Engineer: The target is a restriction endonuclease type IV Mrr domain-containing protein from Halobacteriales.

Target sequence: MSQDIEYDDFEQHVRETLAKDTGYTCTKQFEVGKSGNRWKVDCVLLDENGLRKGYVEVKETSRSSNQSTYINHMRRAYAEMGDFRDMDVPKAVVVAEKWDFGRMDWEAMMDSIDCMLVDIDEIDRFVTKLDS

Starting minibinder: SAAARALRLLRKSDGASFDEKLDNAFKLIKIYAAAPSSDHALKSLVRNSIRIIFKPYPLQLELLMNYIKFADADAAAADAADDADDDQ

Structure prediction before any mutation:
């Protein structure tokens, strides 16, 4: 399938991929959620006028990540992305590999807060959602 | 005991940062998920602890209560499949 490449900086690779594929600026910056909490979002996609076009959280779950690390990453991402629920800004969590640890349908859980859970090979699914 | 661990997490959350409160809430959810389905006192203690911690953050409380519903369903499925807590 696609190249099996270990990235020196997975997060930066995702930001560069999103910037290339969308044509937006992709920056790591603080955004205030509905709770009033300030979240440092890994990639905020911005058009030329600074309008938010997407919020993306990147979880560097390597192949060597253990089960509890993956579960904690999913829990944290759910809490963060859920704080932006009902905002008119598409949301995604990008992981290196999707796992089903915890017997949880994490994709369905993220979908319940209108957030796509994708791996590196599925980023185009999120980009397609942004085209509307 | 599990109740003692839950109370310690509640106490640790007083004055804690938002991130620490969130970490403690997920530790409480682990206690909830591991609890026997019949241990209503412990499960109530966990839910109430989370409500106290996140009283100022109603959206986050809603998200955590939604997540705990899944943990409750997962624990019920585990009980049905295989082990009872009374195994000797």
């Amino acid at each position: 399938m696609s190249q099996d490449i270990e990235y020196d900086d997975f997060e930066q690779h995702v930001r560069e991929t999103l910037a290339k594929d969308t044509g937006y600026t992709c920056t790591k910056q603080f955004e205030v959620g509905k709770s009033g909490n300030r979240w440092k979002v890994d990639c905020v996609l911005l058009d030329e006028n600074g309008l938010r076009k997407g919020y993306v959280e990147v979880k560097e779950t390597s192949r060597s990540s253990n089960q509890s690390t993956y579960i904690n990453h999913m829990r944290r991402a759910y809490a963060e992305m859920g704080d932006f629920r009902d905002m008119d800004v598409p949301k995604a969590v990008v992981v290196a590999e999707k796992w089903d640890f915890g017997r949880m349908d994490w994709e369905a859980m993220m979908d319940s807060i209108d957030c796509m859970l994708v791996d590196i090979d599925e980023i185009d699914r999120f980009v397609t959602k942004l085209d509307s | 005991s599990a109740a003692a661990r839950a109370l310690r997490l509640l106490r640790k959350s007083d004055g804690a940062s938002f991130d620490e409160k969130l970490d403690n809430a997920f530790k409480l959810i682990k206690i909830y998920a591991a609890a026997p389905s019949s241990d209503h006192a412990l499960k109530s203690l966990v839910r109430n602890s989370i409500r106290i911690i996140f009283k100022p953050y109603p959206l986050q409380l809603e998200l955590l209560m939604n997540y705990i519903k899944f943990a409750d369903a997962d624990a019920a499925a585990a009980d049905a499949a295989d082990d009872a807590d009374d195994d000797q």

Analyst: All structures and outcomes here are computed rather than measured, with each effect judged by comparing predicted interfaces.

Engineer: Binder L22, in helix 2, rests against the target's R76 and A79. What does L22->E do?

Analyst: It is predicted to destabilize the complex severely. The variant cannot be placed reliably on the target. A carboxylate probably suits the nonpolar surface of A79 poorly, even with an arginine nearby.

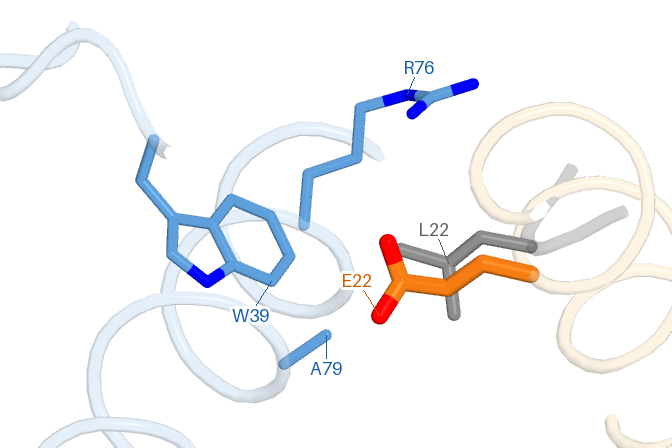
Binder L22->E by target W39, R76 and A79, with the old side chain gray, the new one orange and target residues blue. Only one of the repeated predictions is pictured each time, with dashes for its possible hydrogen bonds; the discussion ignores those that don't recur across predictions.

Engineer: Binder D23 forms a salt bridge with target R76. What about D23->E?

Analyst: Predicted stability is essentially unchanged. Glutamate makes the same bridge, suggesting that the flexible arginine accommodates either length. D23 stays.

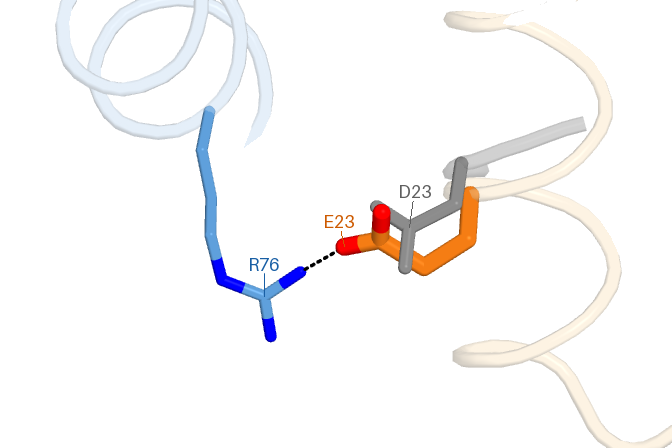
Binder D23->E beside target R76.

Engineer: In helix 4, binder Y67 hydrogen-bonds to target R75 and lies against it, M104, W106 and M109. How does Y67->A fare?

Analyst: The mutation is predicted to destabilize the complex. No dependable binding pose emerges, plausibly because a methyl group replaces neither the ring's broad surface nor its hydroxyl.

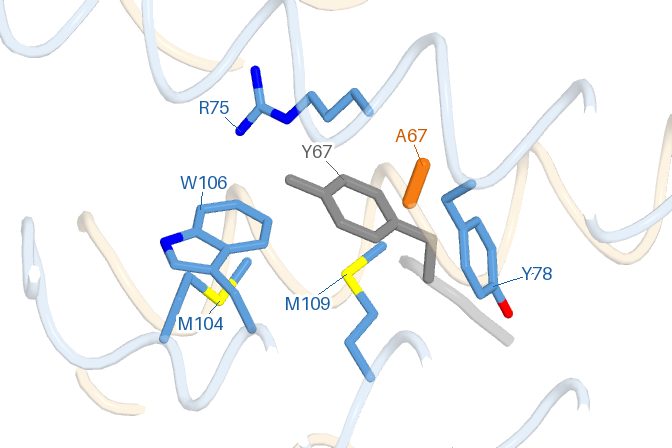
Binder Y67->A among target R75, Y78, M104, W106 and M109.

Engineer: Binder F70 contacts target M104. What happens with F70->I?

Analyst: A large destabilization is predicted, and the binder's placement becomes uncertain. Hydrophobicity alone seems insufficient: the shorter, branched isoleucine may not fill the space of a flat ring.

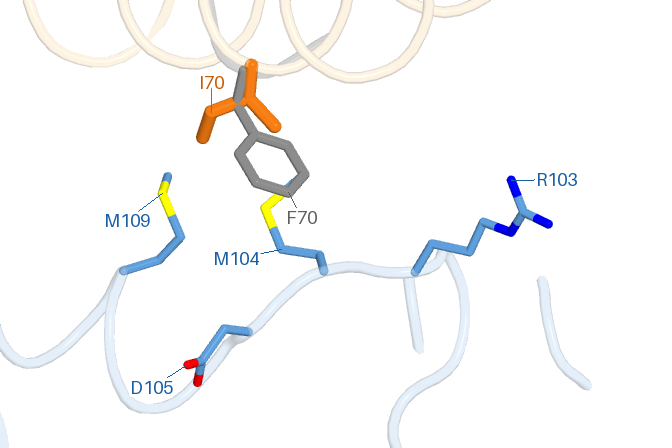
Binder F70->I, overlaid on the earlier design's pose, near target R103, M104, D105 and M109.

Engineer: Binder A33, in helix 2, has no consistent target contact. What about A33->E?

Analyst: This is predicted to stabilize the complex greatly. E33 forms a salt bridge with target R75, and binder F26 gains contact with target A79. The long acid likely reaches a charge that alanine cannot use. This variant becomes the template, the design that further mutations build on.

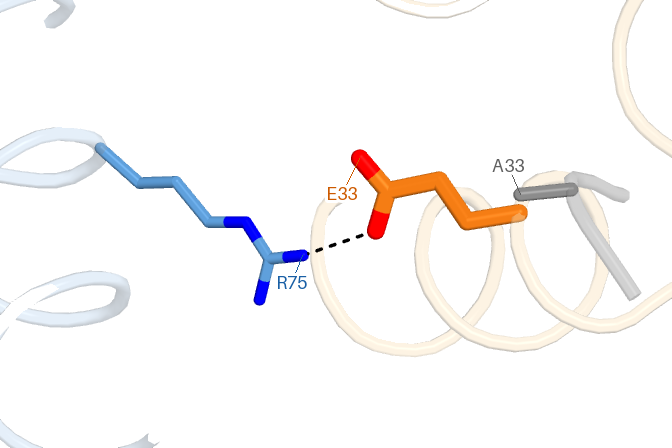
Binder A33->E beside target R75.

Engineer: Binder I29, a turn away, also lacks a steady partner on the target. And I29->F?

Analyst: The complex is predicted to be about as stable as before. The ring settles against target R75, but the added contact apparently brings no net benefit. The template keeps I29.

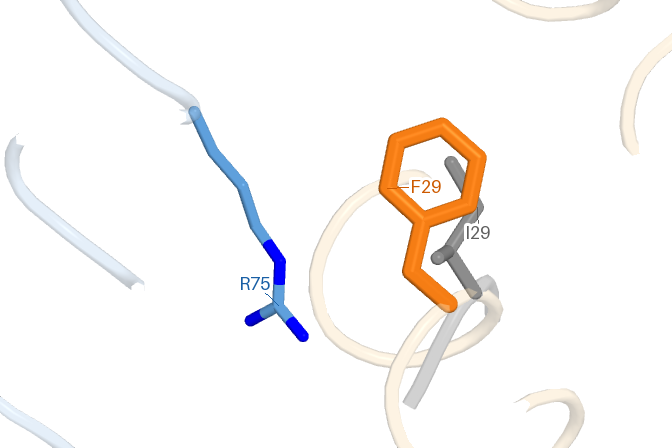
Binder I29->F near target R75.

Engineer: In helix 4, binder N66 hydrogen-bonds to target Y78 and S112. What does N66->E do?

Analyst: It is predicted to destabilize the complex. Glutamate loses both bonds and only grazes target Y78 and R85, although binder D19 gains a salt bridge with target R76. The shorter amide, which can both donate and accept hydrogen bonds, probably fits better.

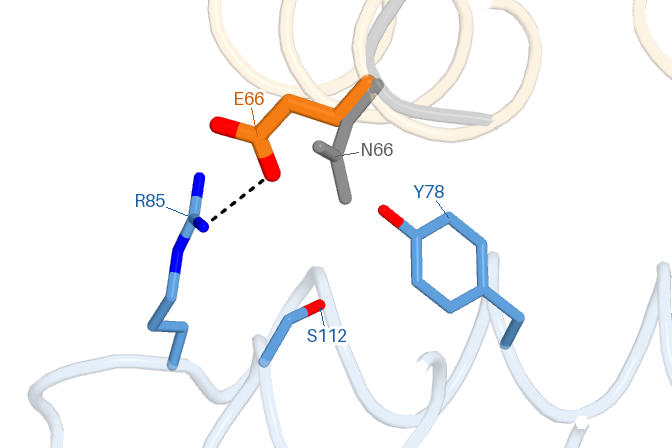
Binder N66->E with target Y78, R85 and S112.

Engineer: Binder L59, also in helix 4, leans on target K34. How does L59->S compare?

Analyst: Serine is predicted to stabilize the complex, and it joins the template. It still touches K34, while binder D74 loses contact with target M104. These contacts do not explain the gain.

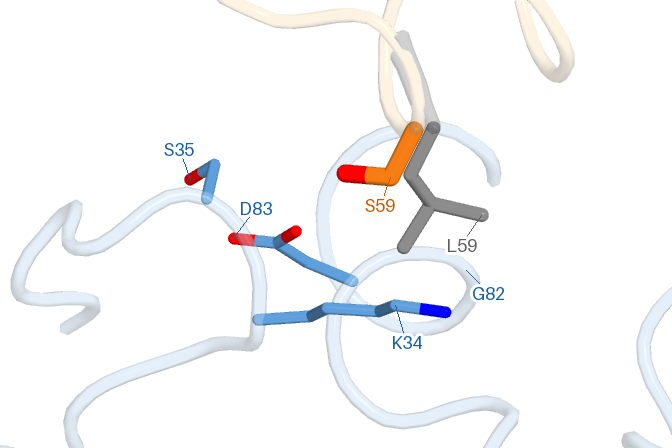
Binder L59->S near target K34, S35, G82 and D83.

Engineer: Binder E33 pairs with target R75. What if it is shortened, with E33->D?

Analyst: Destabilization is predicted. Aspartate keeps the salt bridge, and binder D74 gains a hydrogen bond to the backbone of target D105. Since the charge is unchanged, glutamate's extra reach may allow better geometry.

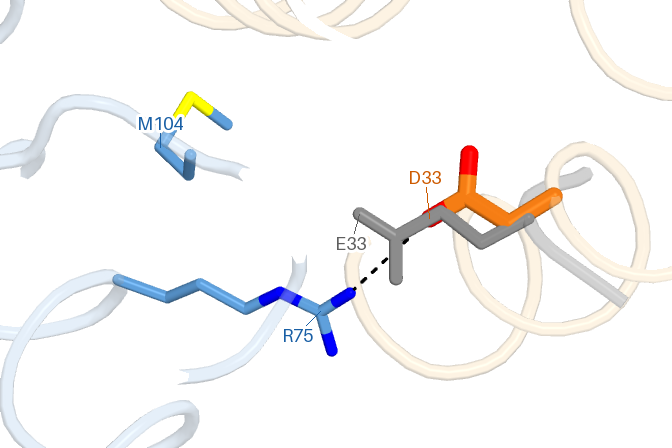
Binder E33->D with target R75 and M104.

Engineer: And E33->A, returning that partner of target R75 to alanine?

Analyst: That is also predicted to destabilize the complex. Alanine merely brushes R75, and binder D74 loses contact with target R103. This supports the value of a long acid here, and E33 stays.

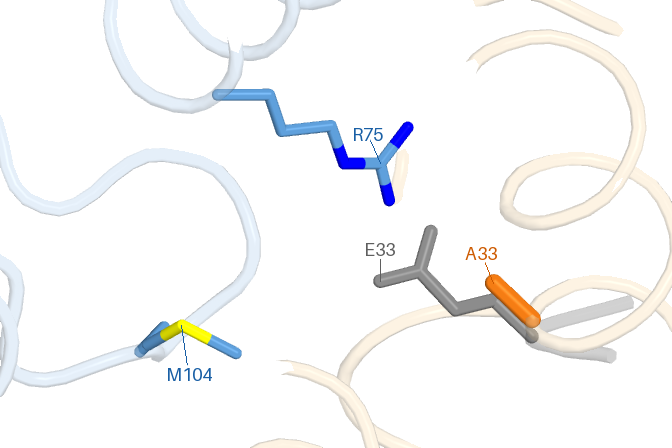
Binder E33->A with target R75 and M104.

Engineer: Binder K30, in helix 2, makes only glancing contact with target R75. What about K30->D?

Analyst: The charge reversal is predicted to stabilize the complex, so the template takes D30. It forms a salt bridge with R75. Binder S59 gains a backbone hydrogen bond to target R85, while binder D74 loses contact with target R103. Replacing a like charge beside R75 with a compatible partner is the likely benefit.

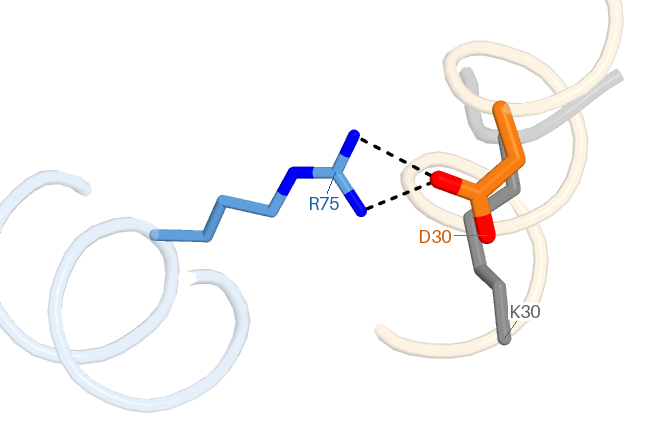
Binder K30->D beside target R75.

Engineer: In helix 4, binder L63 nestles against target Y78, G82 and R85, and its backbone hydrogen-bonds to Y78. What does L63->Q do?

Analyst: The prediction is a sharply destabilized complex. Glutamine keeps the Y78 and G82 contacts and adds hydrogen bonds to the backbone of target Y78 and D83, while binder D74 touches target R103. However, target R85 loses its contacts with binder positions 59, 62 and 63. The new bonds probably cannot repay that loss and the cost of burying an amide.

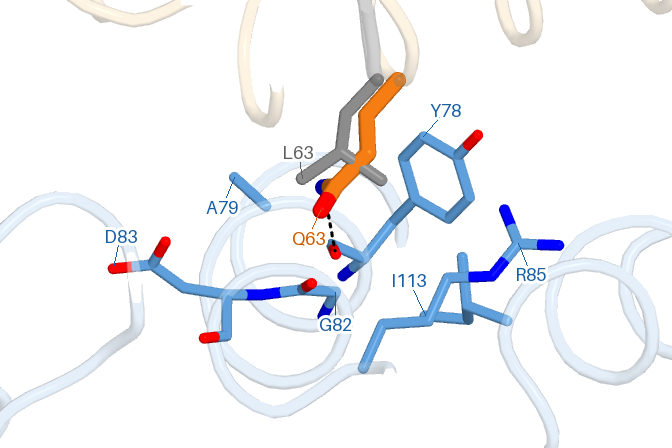
Binder L63->Q among target Y78, A79, G82, D83, R85 and I113.

Engineer: Back at binder N66, with its bonds to target Y78 and S112, how does N66->P fare?

Analyst: Proline is predicted to destabilize the complex strongly. It makes no lasting target contact. Binder F70 loses target A108, M109 and S112, though binder F26 gains target R76. Besides removing the hydrogen bonds, proline may distort helix 4.

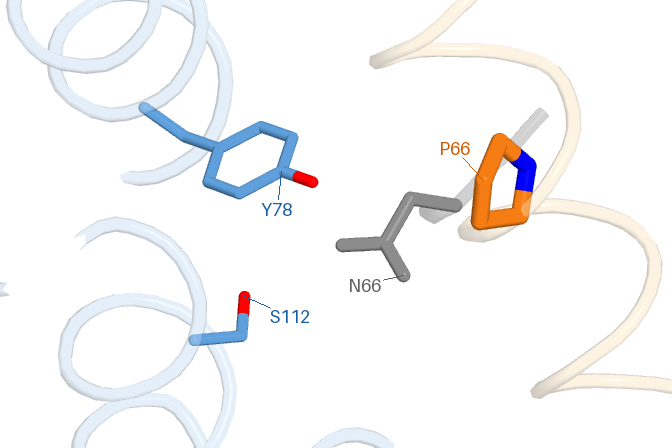
Binder N66->P with target Y78 and S112.

Engineer: Binder D30 has a salt bridge to target R75. What happens with D30->N?

Analyst: No appreciable change in stability is predicted. Asparagine hydrogen-bonds to R75, while binder S59 and L63 lose their contacts with target R85. This suggests that replacing lysine with a polar partner matters more than a negative charge does. D30 remains.

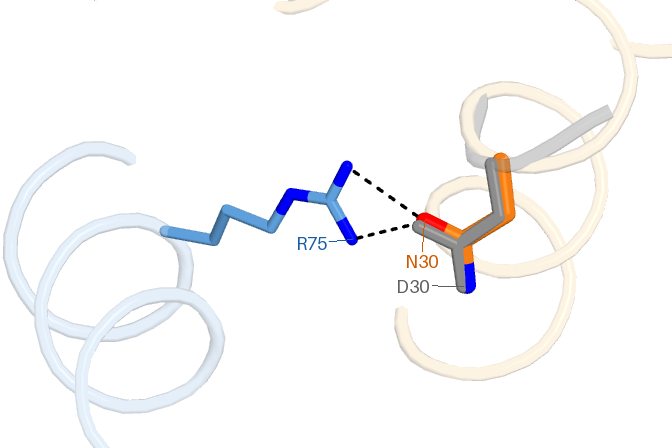
Binder D30->N beside target R75.

Engineer: Binder Y57, in a loop, just skims target S35. What about Y57->F?

Analyst: Predicted stability holds about level. Phenylalanine touches S35 just as lightly, so the hydroxyl seems to contribute little. The template retains Y57.

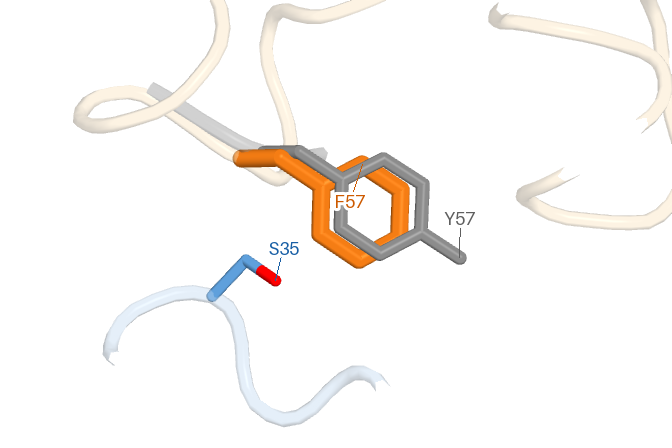
Binder Y57->F near target S35.

Engineer: Binder F18, in helix 2, sits against the target's strand residues N37 and W39. And F18->S?

Analyst: It is predicted to destabilize the complex. Serine hydrogen-bonds to N37 but loses W39. Binder Q60 trades its bond to the backbone of target A79 for contact with target S35, and binder D74 meets target R103. A small polar group probably cannot replace aromatic packing against tryptophan.

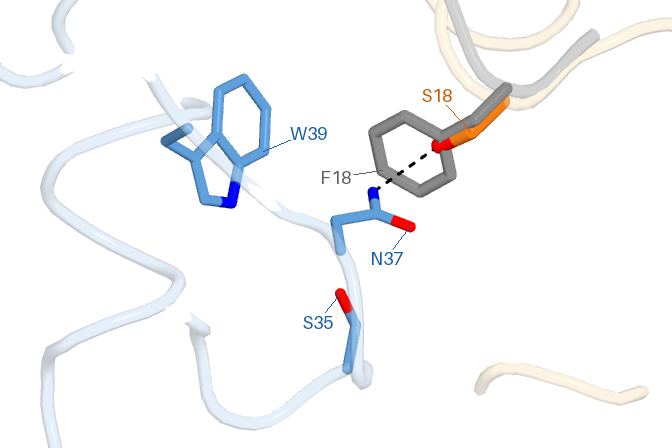
Binder F18->S with target S35, N37 and W39.

Engineer: Which design ranks highest overall?

Analyst: The template carrying A33->E, L59->S and K30->D. Together these mutations are predicted to stabilize the complex greatly relative to the start, and the interface is modelled with confidence.

Final sequence: SAAARALRLLRKSDGASFDEKLDNAFKLIDIYEAAPSSDHALKSLVRNSIRIIFKPYPSQLELLMNYIKFADADAAAADAADDADDDQ

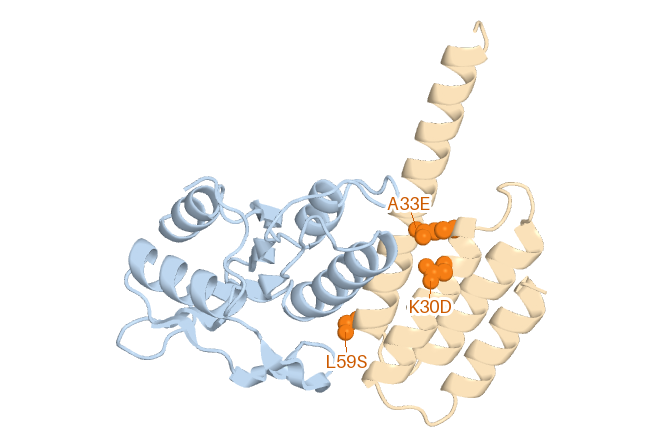
The whole final complex, with the target pale blue, the binder pale orange and the mutated binder side chains D30, E33 and S59 as orange spheres.

Engineer: What does this target want from a binder?

Analyst: The predictions favor nonpolar packing from binder helices 2 and 4, alongside polar partners for the target's arginines. On helix 2, that means aromatic F18 against target W39, nonpolar L22 against target A79, and either acid at binder position 23 for target R76. Target R75 is best served by glutamate at binder position 33 and aspartate or asparagine at 30.

On helix 4, they favor L63 against target Y78 and G82, the N66 amide for target Y78 and S112, and the rings of Y67 and F70 over target M104 and M109. Serine is preferred to leucine at binder position 59, for unclear reasons.

They argue against lysine beside target R75, a shorter side chain at binder position 33, polar replacements at 18, 22 or 63, losing the rings at 67 or 70, and glutamate or proline at 66. In these models, a new hydrogen bond does not make up for lost nonpolar packing.